A protein surface that mixes leucines with charged and polar groups poses an awkward problem: a binder has to cover the hydrocarbon without cutting the polar groups off from water and leaving them unpartnered. This mostly helical site on a DUF1289 domain-containing protein from Shewanella was such a surface. All structures and binding outcomes here were computed, not measured.

The target sequence: MRSLLNEIRRCIPLNLPEASLCGGKCLGCSKKMLEMLDTEVCFWESRLDDEVPGLADLKSLQRLAERTHKILKRNQLV

The starting design, an 83-residue minibinder: SPAMQAVFDEVVEIARRASREERKEFVRFPGERGGVDEVGDAIVRAVDATPDDDEKGQLPVNEAIAALFLYSLFGNLGVNPFN

Here is the predicted structure of the unmutated complex.
Amino acid sequence: MRSLLNEIRRCIPLNLPEASLCGGKCLGCSKKMLEMLDTEVCFWESRLDDEVPGLADLKSLQRLAERTHKILKRNQLV
Amino acid sequence: SPAMQAVFDEVVEIARRASREERKEFVRFPGERGGVDEVGDAIVRAVDATPDDDEKGQLPVNEAIAALFLYSLFGNLGVNPFN
């Protein structure tokens, strides 16, 4: 799980400056998705010493990461 | 790459601990294109056909699950996980 989270951070810019996200409704969707994905990644980073993830957790993370990336790509942020 | 190998090994271990039903659910990609749905269906059939002991298979089912996950996820992120 930790290596997976690291690769997600490498592929998806979770720390984009808010100034990069200004400019319209579509950029607001990108901010929301980045916040949701960042929350999920941080959640697992903090719990991996105490909790073993299951396949359902991987699937949930995959769906969120893919949707986030799709919206970012639509908005030319990736 | 060492980073993608580490991700692959992580997913294999998670799949190994999972039930048959969890593994089958994990590889379902409803509405997906690019052959991911067909590969997922083939893995479901392999899980159903495999005895509880997977040493008898030609390809370990858990490794196939991990490969499909990496291909699907990182392919959608614009990365080839196998290079």

The binder faced the target with its first, second and fourth helices. Each round mutated the current lead, initially this starting design, and was judged against it.

Round 1 tried F69->V in the binder's fourth helix, where the phenylalanine lay against target L4, L58 and Q62. Binding was predicted to worsen. Valine only grazed L58 and Q62, and binder I14 also drew away from target P53 and L58. The short side chain probably could not span the space between the two target leucines.

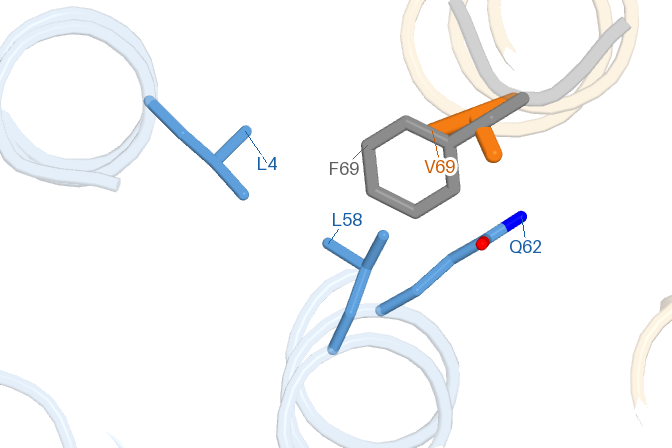
F69->V beside target L4, L58 and Q62, with the old side chain gray, the new one orange and target residues blue. Throughout, dashed lines are the polar contacts of just the one model drawn; some don't hold up in repeat predictions, and the text doesn't count them.

Round 2 made E10->K in the first helix. The glutamate had hydrogen-bonded to the backbone of target M1, S3 and L4, and to the S3 side chain. Against the current lead, the mutation likely lost on binding by a wide margin. Lysine merely brushed target M1. The start of a helix exposes backbone NH groups that a carboxylate can cap, and lysine, itself a donor, presumably could not take over that job.

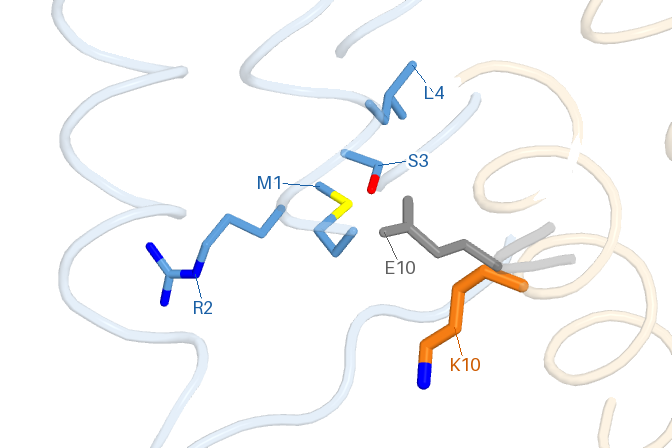
E10->K beside target M1, R2, S3 and L4.

Round 3 tested F8->S, at a first-helix position with no steady target contact. The variant won on predicted affinity and became the current lead. Serine made no steady contact either, although binder M4 now rested on target E7. Any benefit was probably indirect, perhaps a shift in how the helix sat.

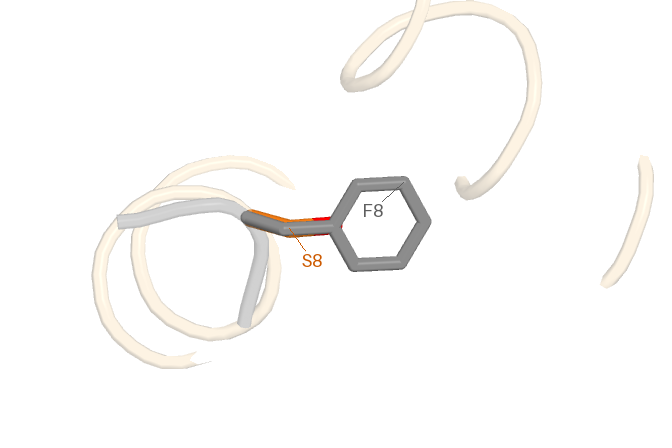
F8->S, with no target residue close enough to draw.

Round 4 combined D37->R + G75->T, in the third and fourth helices, where neither residue had steadily touched the target. This sequence was predicted to bind more tightly, and both mutations were carried forward. The new residues also stayed off the target, and binder M4 left target E7, so contacts did not explain the gain. Replacing a flexible glycine may have steadied its helix, but neither mutation was tested alone.

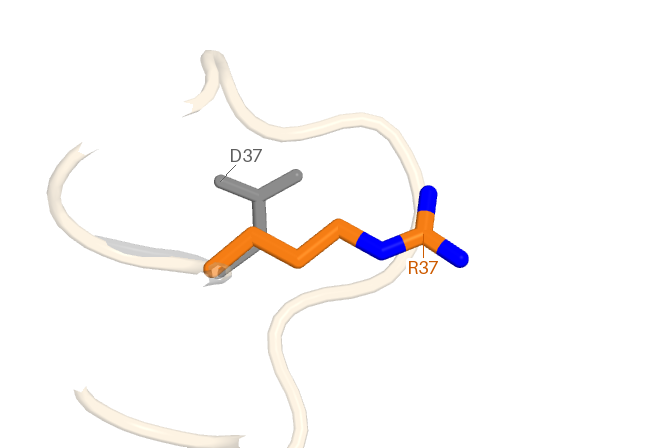
D37->R, with no target residue near enough to show.

Round 5 introduced A15->W + L73->N. Binder A15 had touched target L55, and binder L73 had leaned on target Q62. Predicted binding worsened sharply. Tryptophan still met L55 and asparagine gained a hydrogen bond to Q62, but binder V11 and F26 lost target L58, and binder R23 lost L55. The bulky ring may have wedged these surfaces apart, although losing the binder's leucine could also have mattered.

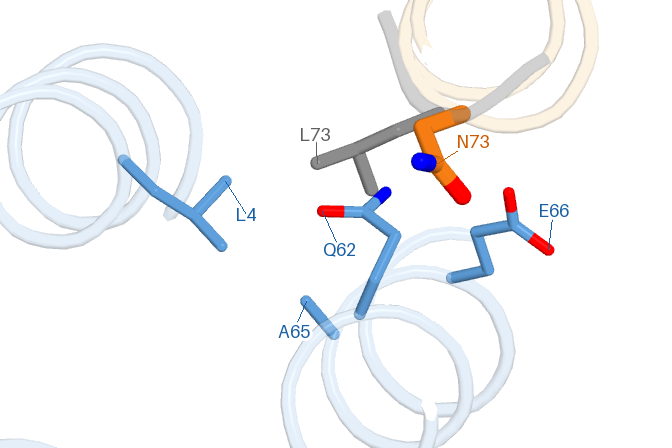
L73->N beside target L4, Q62, A65 and E66.

Round 6 made F26->Y in the second helix, where the ring covered target L55, L58 and K59. The mutation likely lost to the current lead on binding. Tyrosine hydrogen-bonded to target Q62 but gave up L58, suggesting that the new polar contact did not repay the lost hydrophobic packing.

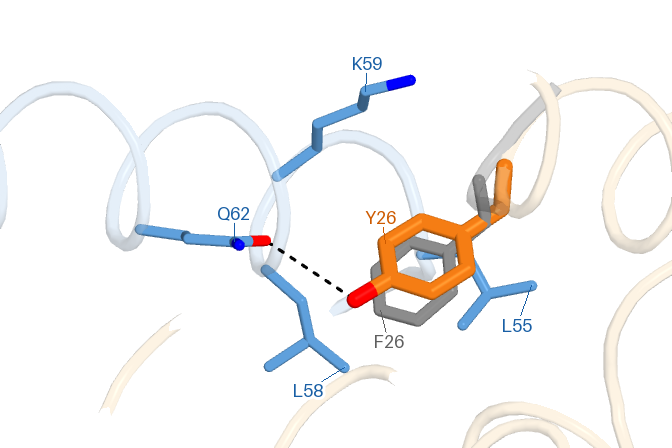
F26->Y among target L55, L58, K59 and Q62.

Round 7 paired M4->W + F29->Y. Binder M4 had only skimmed target E7, as binder F29 had target K59 and Q62. The variant lost on computed affinity. Tryptophan found no steady contact, tyrosine hydrogen-bonded to Q62, and binder F74 slipped off target L4. That lost packing may have been the cost, though it could not be assigned to either mutation.

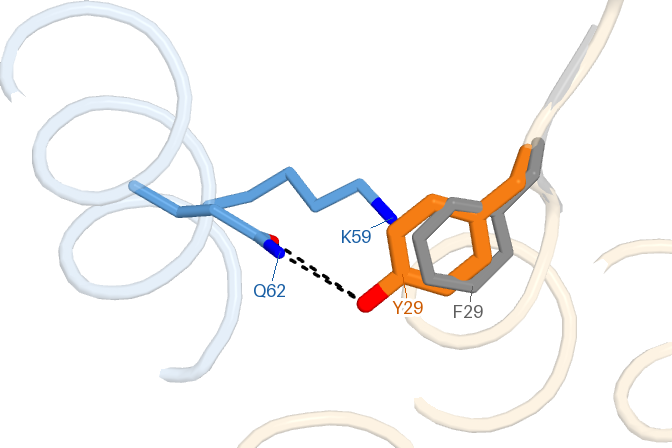
F29->Y beside target K59 and Q62.

Round 8 reversed a second-helix charge with R33->E, where the arginine had no steady partner on the target. The sequence was predicted to bind about as tightly as before, and the current lead stayed. Glutamate found no partner either, so the charge probably mattered little in this pose.

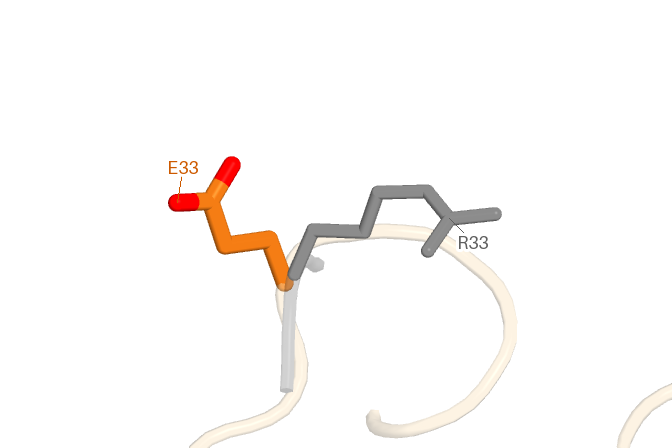
R33->E, with no target residue within drawing range.

Round 9 tried R23->N + N76->D. Binder R23 had lain against target L55, while binder N76 hydrogen-bonded to target E66 and, through its backbone, to H69. Predicted binding deteriorated greatly, and no reliable pose emerged. Aspartate would replace a hydrogen-bond donor with a negative charge beside E66, and asparagine would offer L55 less to rest on. Either could have contributed.

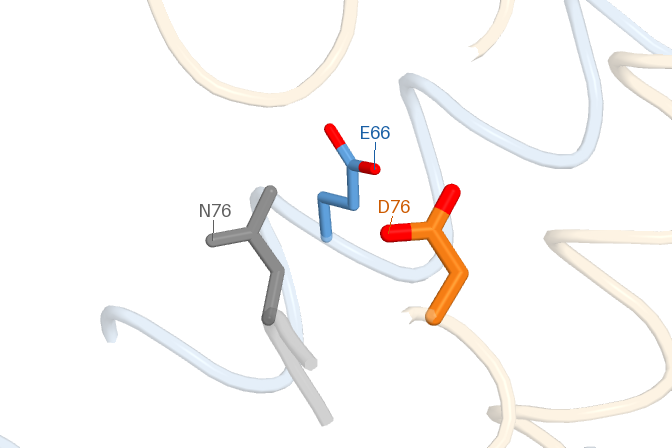
N76->D near target E66, with the variant laid onto the earlier design's pose.

Round 10 made V44->I in the third helix, at a position without steady target contact. Against the current lead it likely tied on binding, and it was not kept. Isoleucine also stayed clear of the target. A backbone hydrogen bond from binder R28 to target K59 disappeared at no apparent cost.

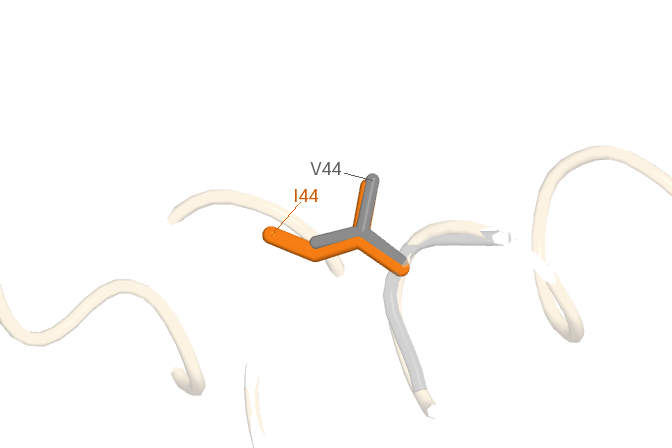
V44->I, with no target residue close enough to draw.

Round 11 tested G57->A in the fourth helix, where the glycine had no steady hold on the target. The variant tied on predicted affinity and was set aside. Alanine added no contact, and its greater preference for helices evidently brought little here.

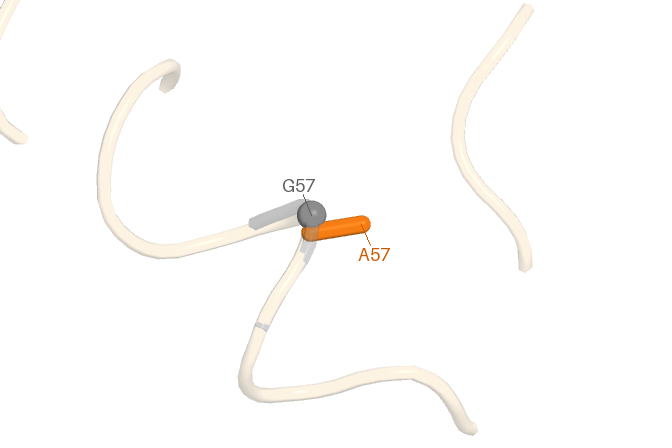
G57->A, with no target residue near enough to show.

Round 12 combined G31->A + R33->E in the second helix, neither position being in steady contact with the target. This sequence was predicted to bind more tightly and became the current lead. Binder F29 now settled on target K59, Q62 and R63, while the backbone hydrogen bonds from binder F26 and R28 to K59 disappeared. Binder E33 lay against target E66 despite their like charges. Because R33->E alone had tied, the alanine probably made the difference, by itself or with the glutamate, perhaps by firming up the helix around F29.

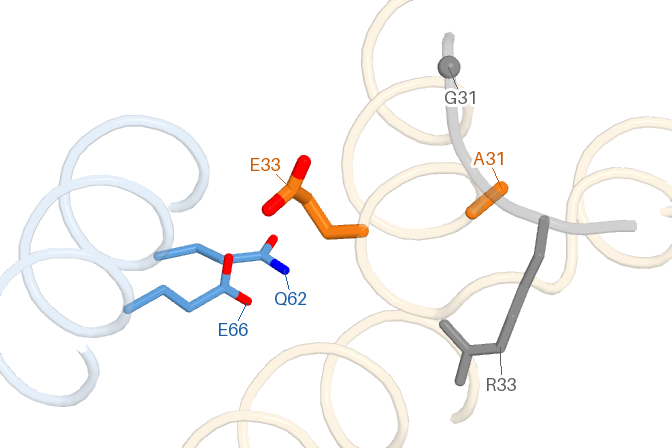
G31->A + R33->E near target Q62 and E66, with the old binder laid onto the new pose.

Round 13 introduced E10->L + S72->Y. Binder E10 had hydrogen-bonded along the target backbone from M1 to L4, and binder S72 to target Q62. Modelled binding worsened. Leucine touched only target M1, and tyrosine lay on Q62 and E66 without the serine's hydrogen bond. Binder V11 also lost target L58, and binder F29 lost K59 and Q62. Like lysine, leucine could not cap the target helix, a plausible cause, though the tyrosine may have shared the blame.

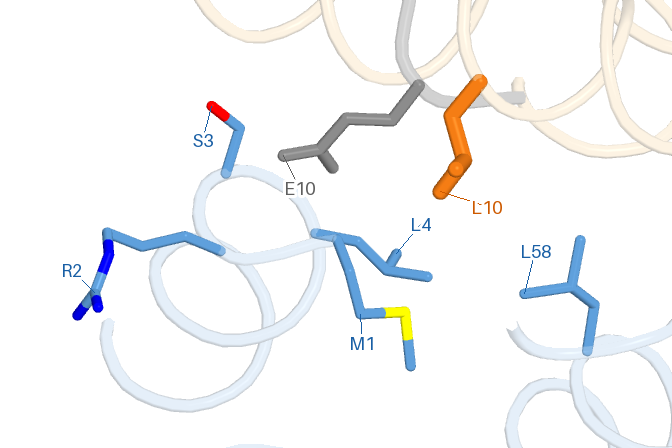
E10->L with target M1, R2, S3, L4 and L58.

Round 14 paired A15->K + R17->Y in the first helix, where the old residues lightly touched target L55 and V52, respectively. The pair likely lost heavily to the current lead on binding. Without a dependable pose, the reason remained uncertain. Both large replacements for binder A15 had now appeared in poor variants, hinting at limited room, but each had a companion mutation.

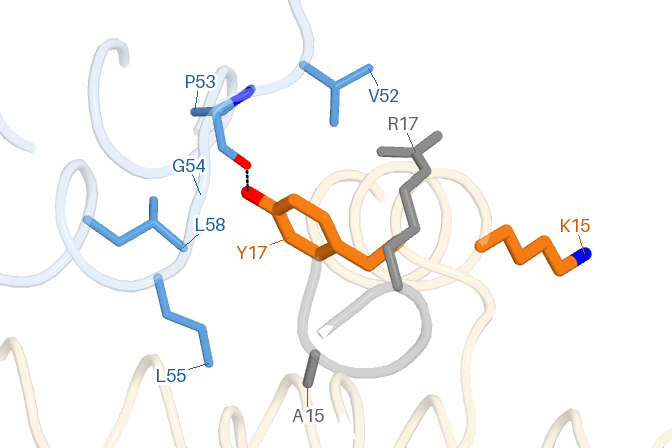
A15->K + R17->Y near target V52, P53, G54, L55 and L58.

Round 15 made A18->K + F74->M. Binder A18, in a loop, had touched target L55, and binder F74 had covered target L4, E7 and C11. The variant lost by a large margin on predicted affinity. Lysine kept L55 and added target G54, whereas methionine only grazed E7. Losing the broad aromatic contact seemed the likelier cause, although the lysine could not be ruled out.

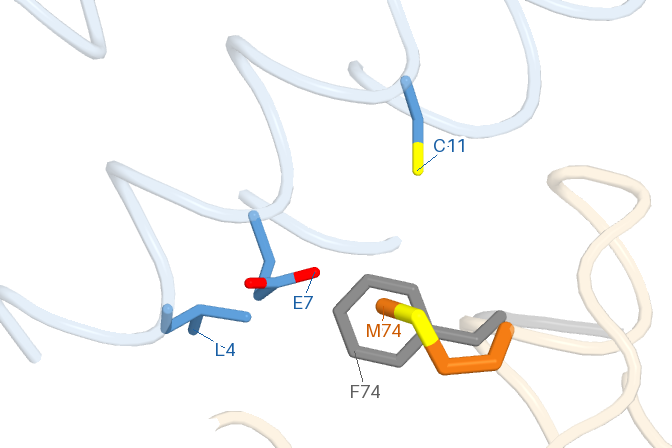
F74->M beside target L4, E7 and C11.

Round 16 tried E33->R + A42->V. Binder E33 had sat against the like-charged target E66, while A42, in the third helix, had no steady contact. The sequence was expected to bind with essentially unchanged tightness, so neither mutation was kept. Arginine formed a salt bridge with E66, and valine stayed off the target. Water may have screened the charges at this edge, which would also fit the tie in round 8.

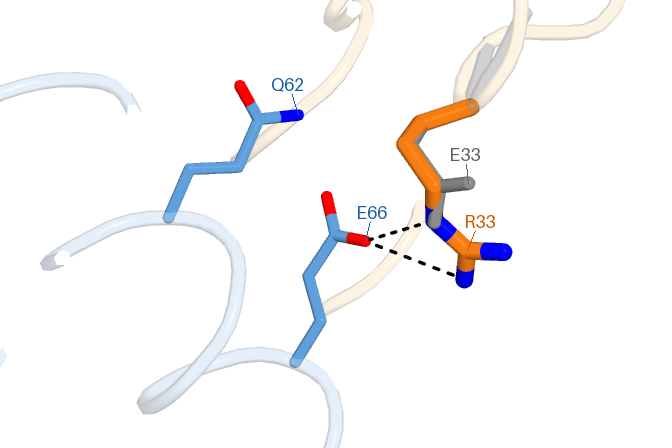
E33->R beside target Q62 and E66.

Round 17 combined E22->F + L77->D. Binder E22 had brushed target L55, and binder L77 had nestled against target C11, I12 and H69. Predicted binding fell steeply, and no trustworthy pose was found. Pressing a carboxylate against that largely apolar patch would probably be costly, though the phenylalanine's part was unknown.

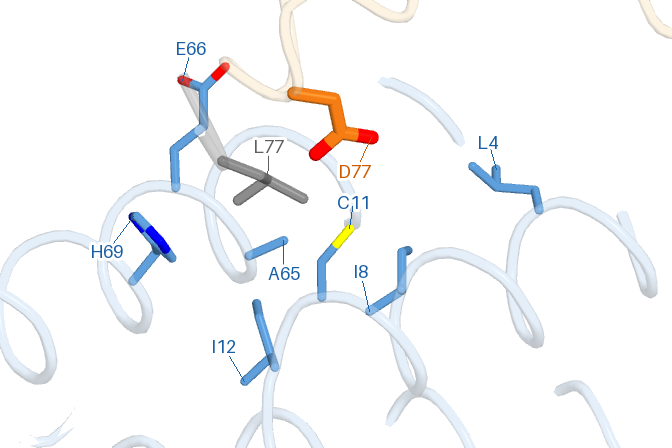
E22->F + L77->D at the L77 site, among target L4, I8, C11, I12, A65, E66 and H69, with the variant laid onto the earlier design's pose.

The best design overall came from round 12 and carried F8->S + G31->A + R33->E + D37->R + G75->T. It was predicted to bind far better than the start, with a confidently modelled interface.

Its sequence: SPAMQAVSDEVVEIARRASREERKEFVRFPAEEGGVREVGDAIVRAVDATPDDDEKGQLPVNEAIAALFLYSLFTNLGVNPFN

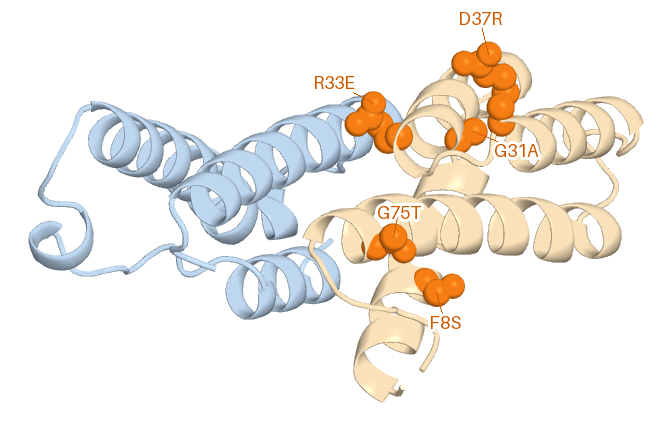
The whole final complex, with the target pale blue, the binder pale orange and side chains that differ from the start as orange spheres.

For this target, the predictions favored a broad hydrophobic contact with a polar anchor at its edge. Single mutations gave the clearest evidence: glutamate at binder position 10 to cap the target's first helix, and phenylalanines at 26 and 69 to cover target L55, L58 and L4. Paired mutations gave less certain support to binder F74 and L77 over target C11 and its neighbours, N76 as a donor to target E66, and a small residue at 15. Binder V7, V11 and I14, never mutated, extended the hydrophobic face, with F29, S72 and L73 around target Q62.

The predictions argued against shrinking the large hydrophobic side chains, putting carboxylates at binder 76 or 77, or trading packing for an extra hydrogen bond to target Q62. They showed little preference for either charge at binder 33. The predicted gains all came from positions that had lacked steady target contact, which favored preserving the contacting side chains and tuning the helices that held them.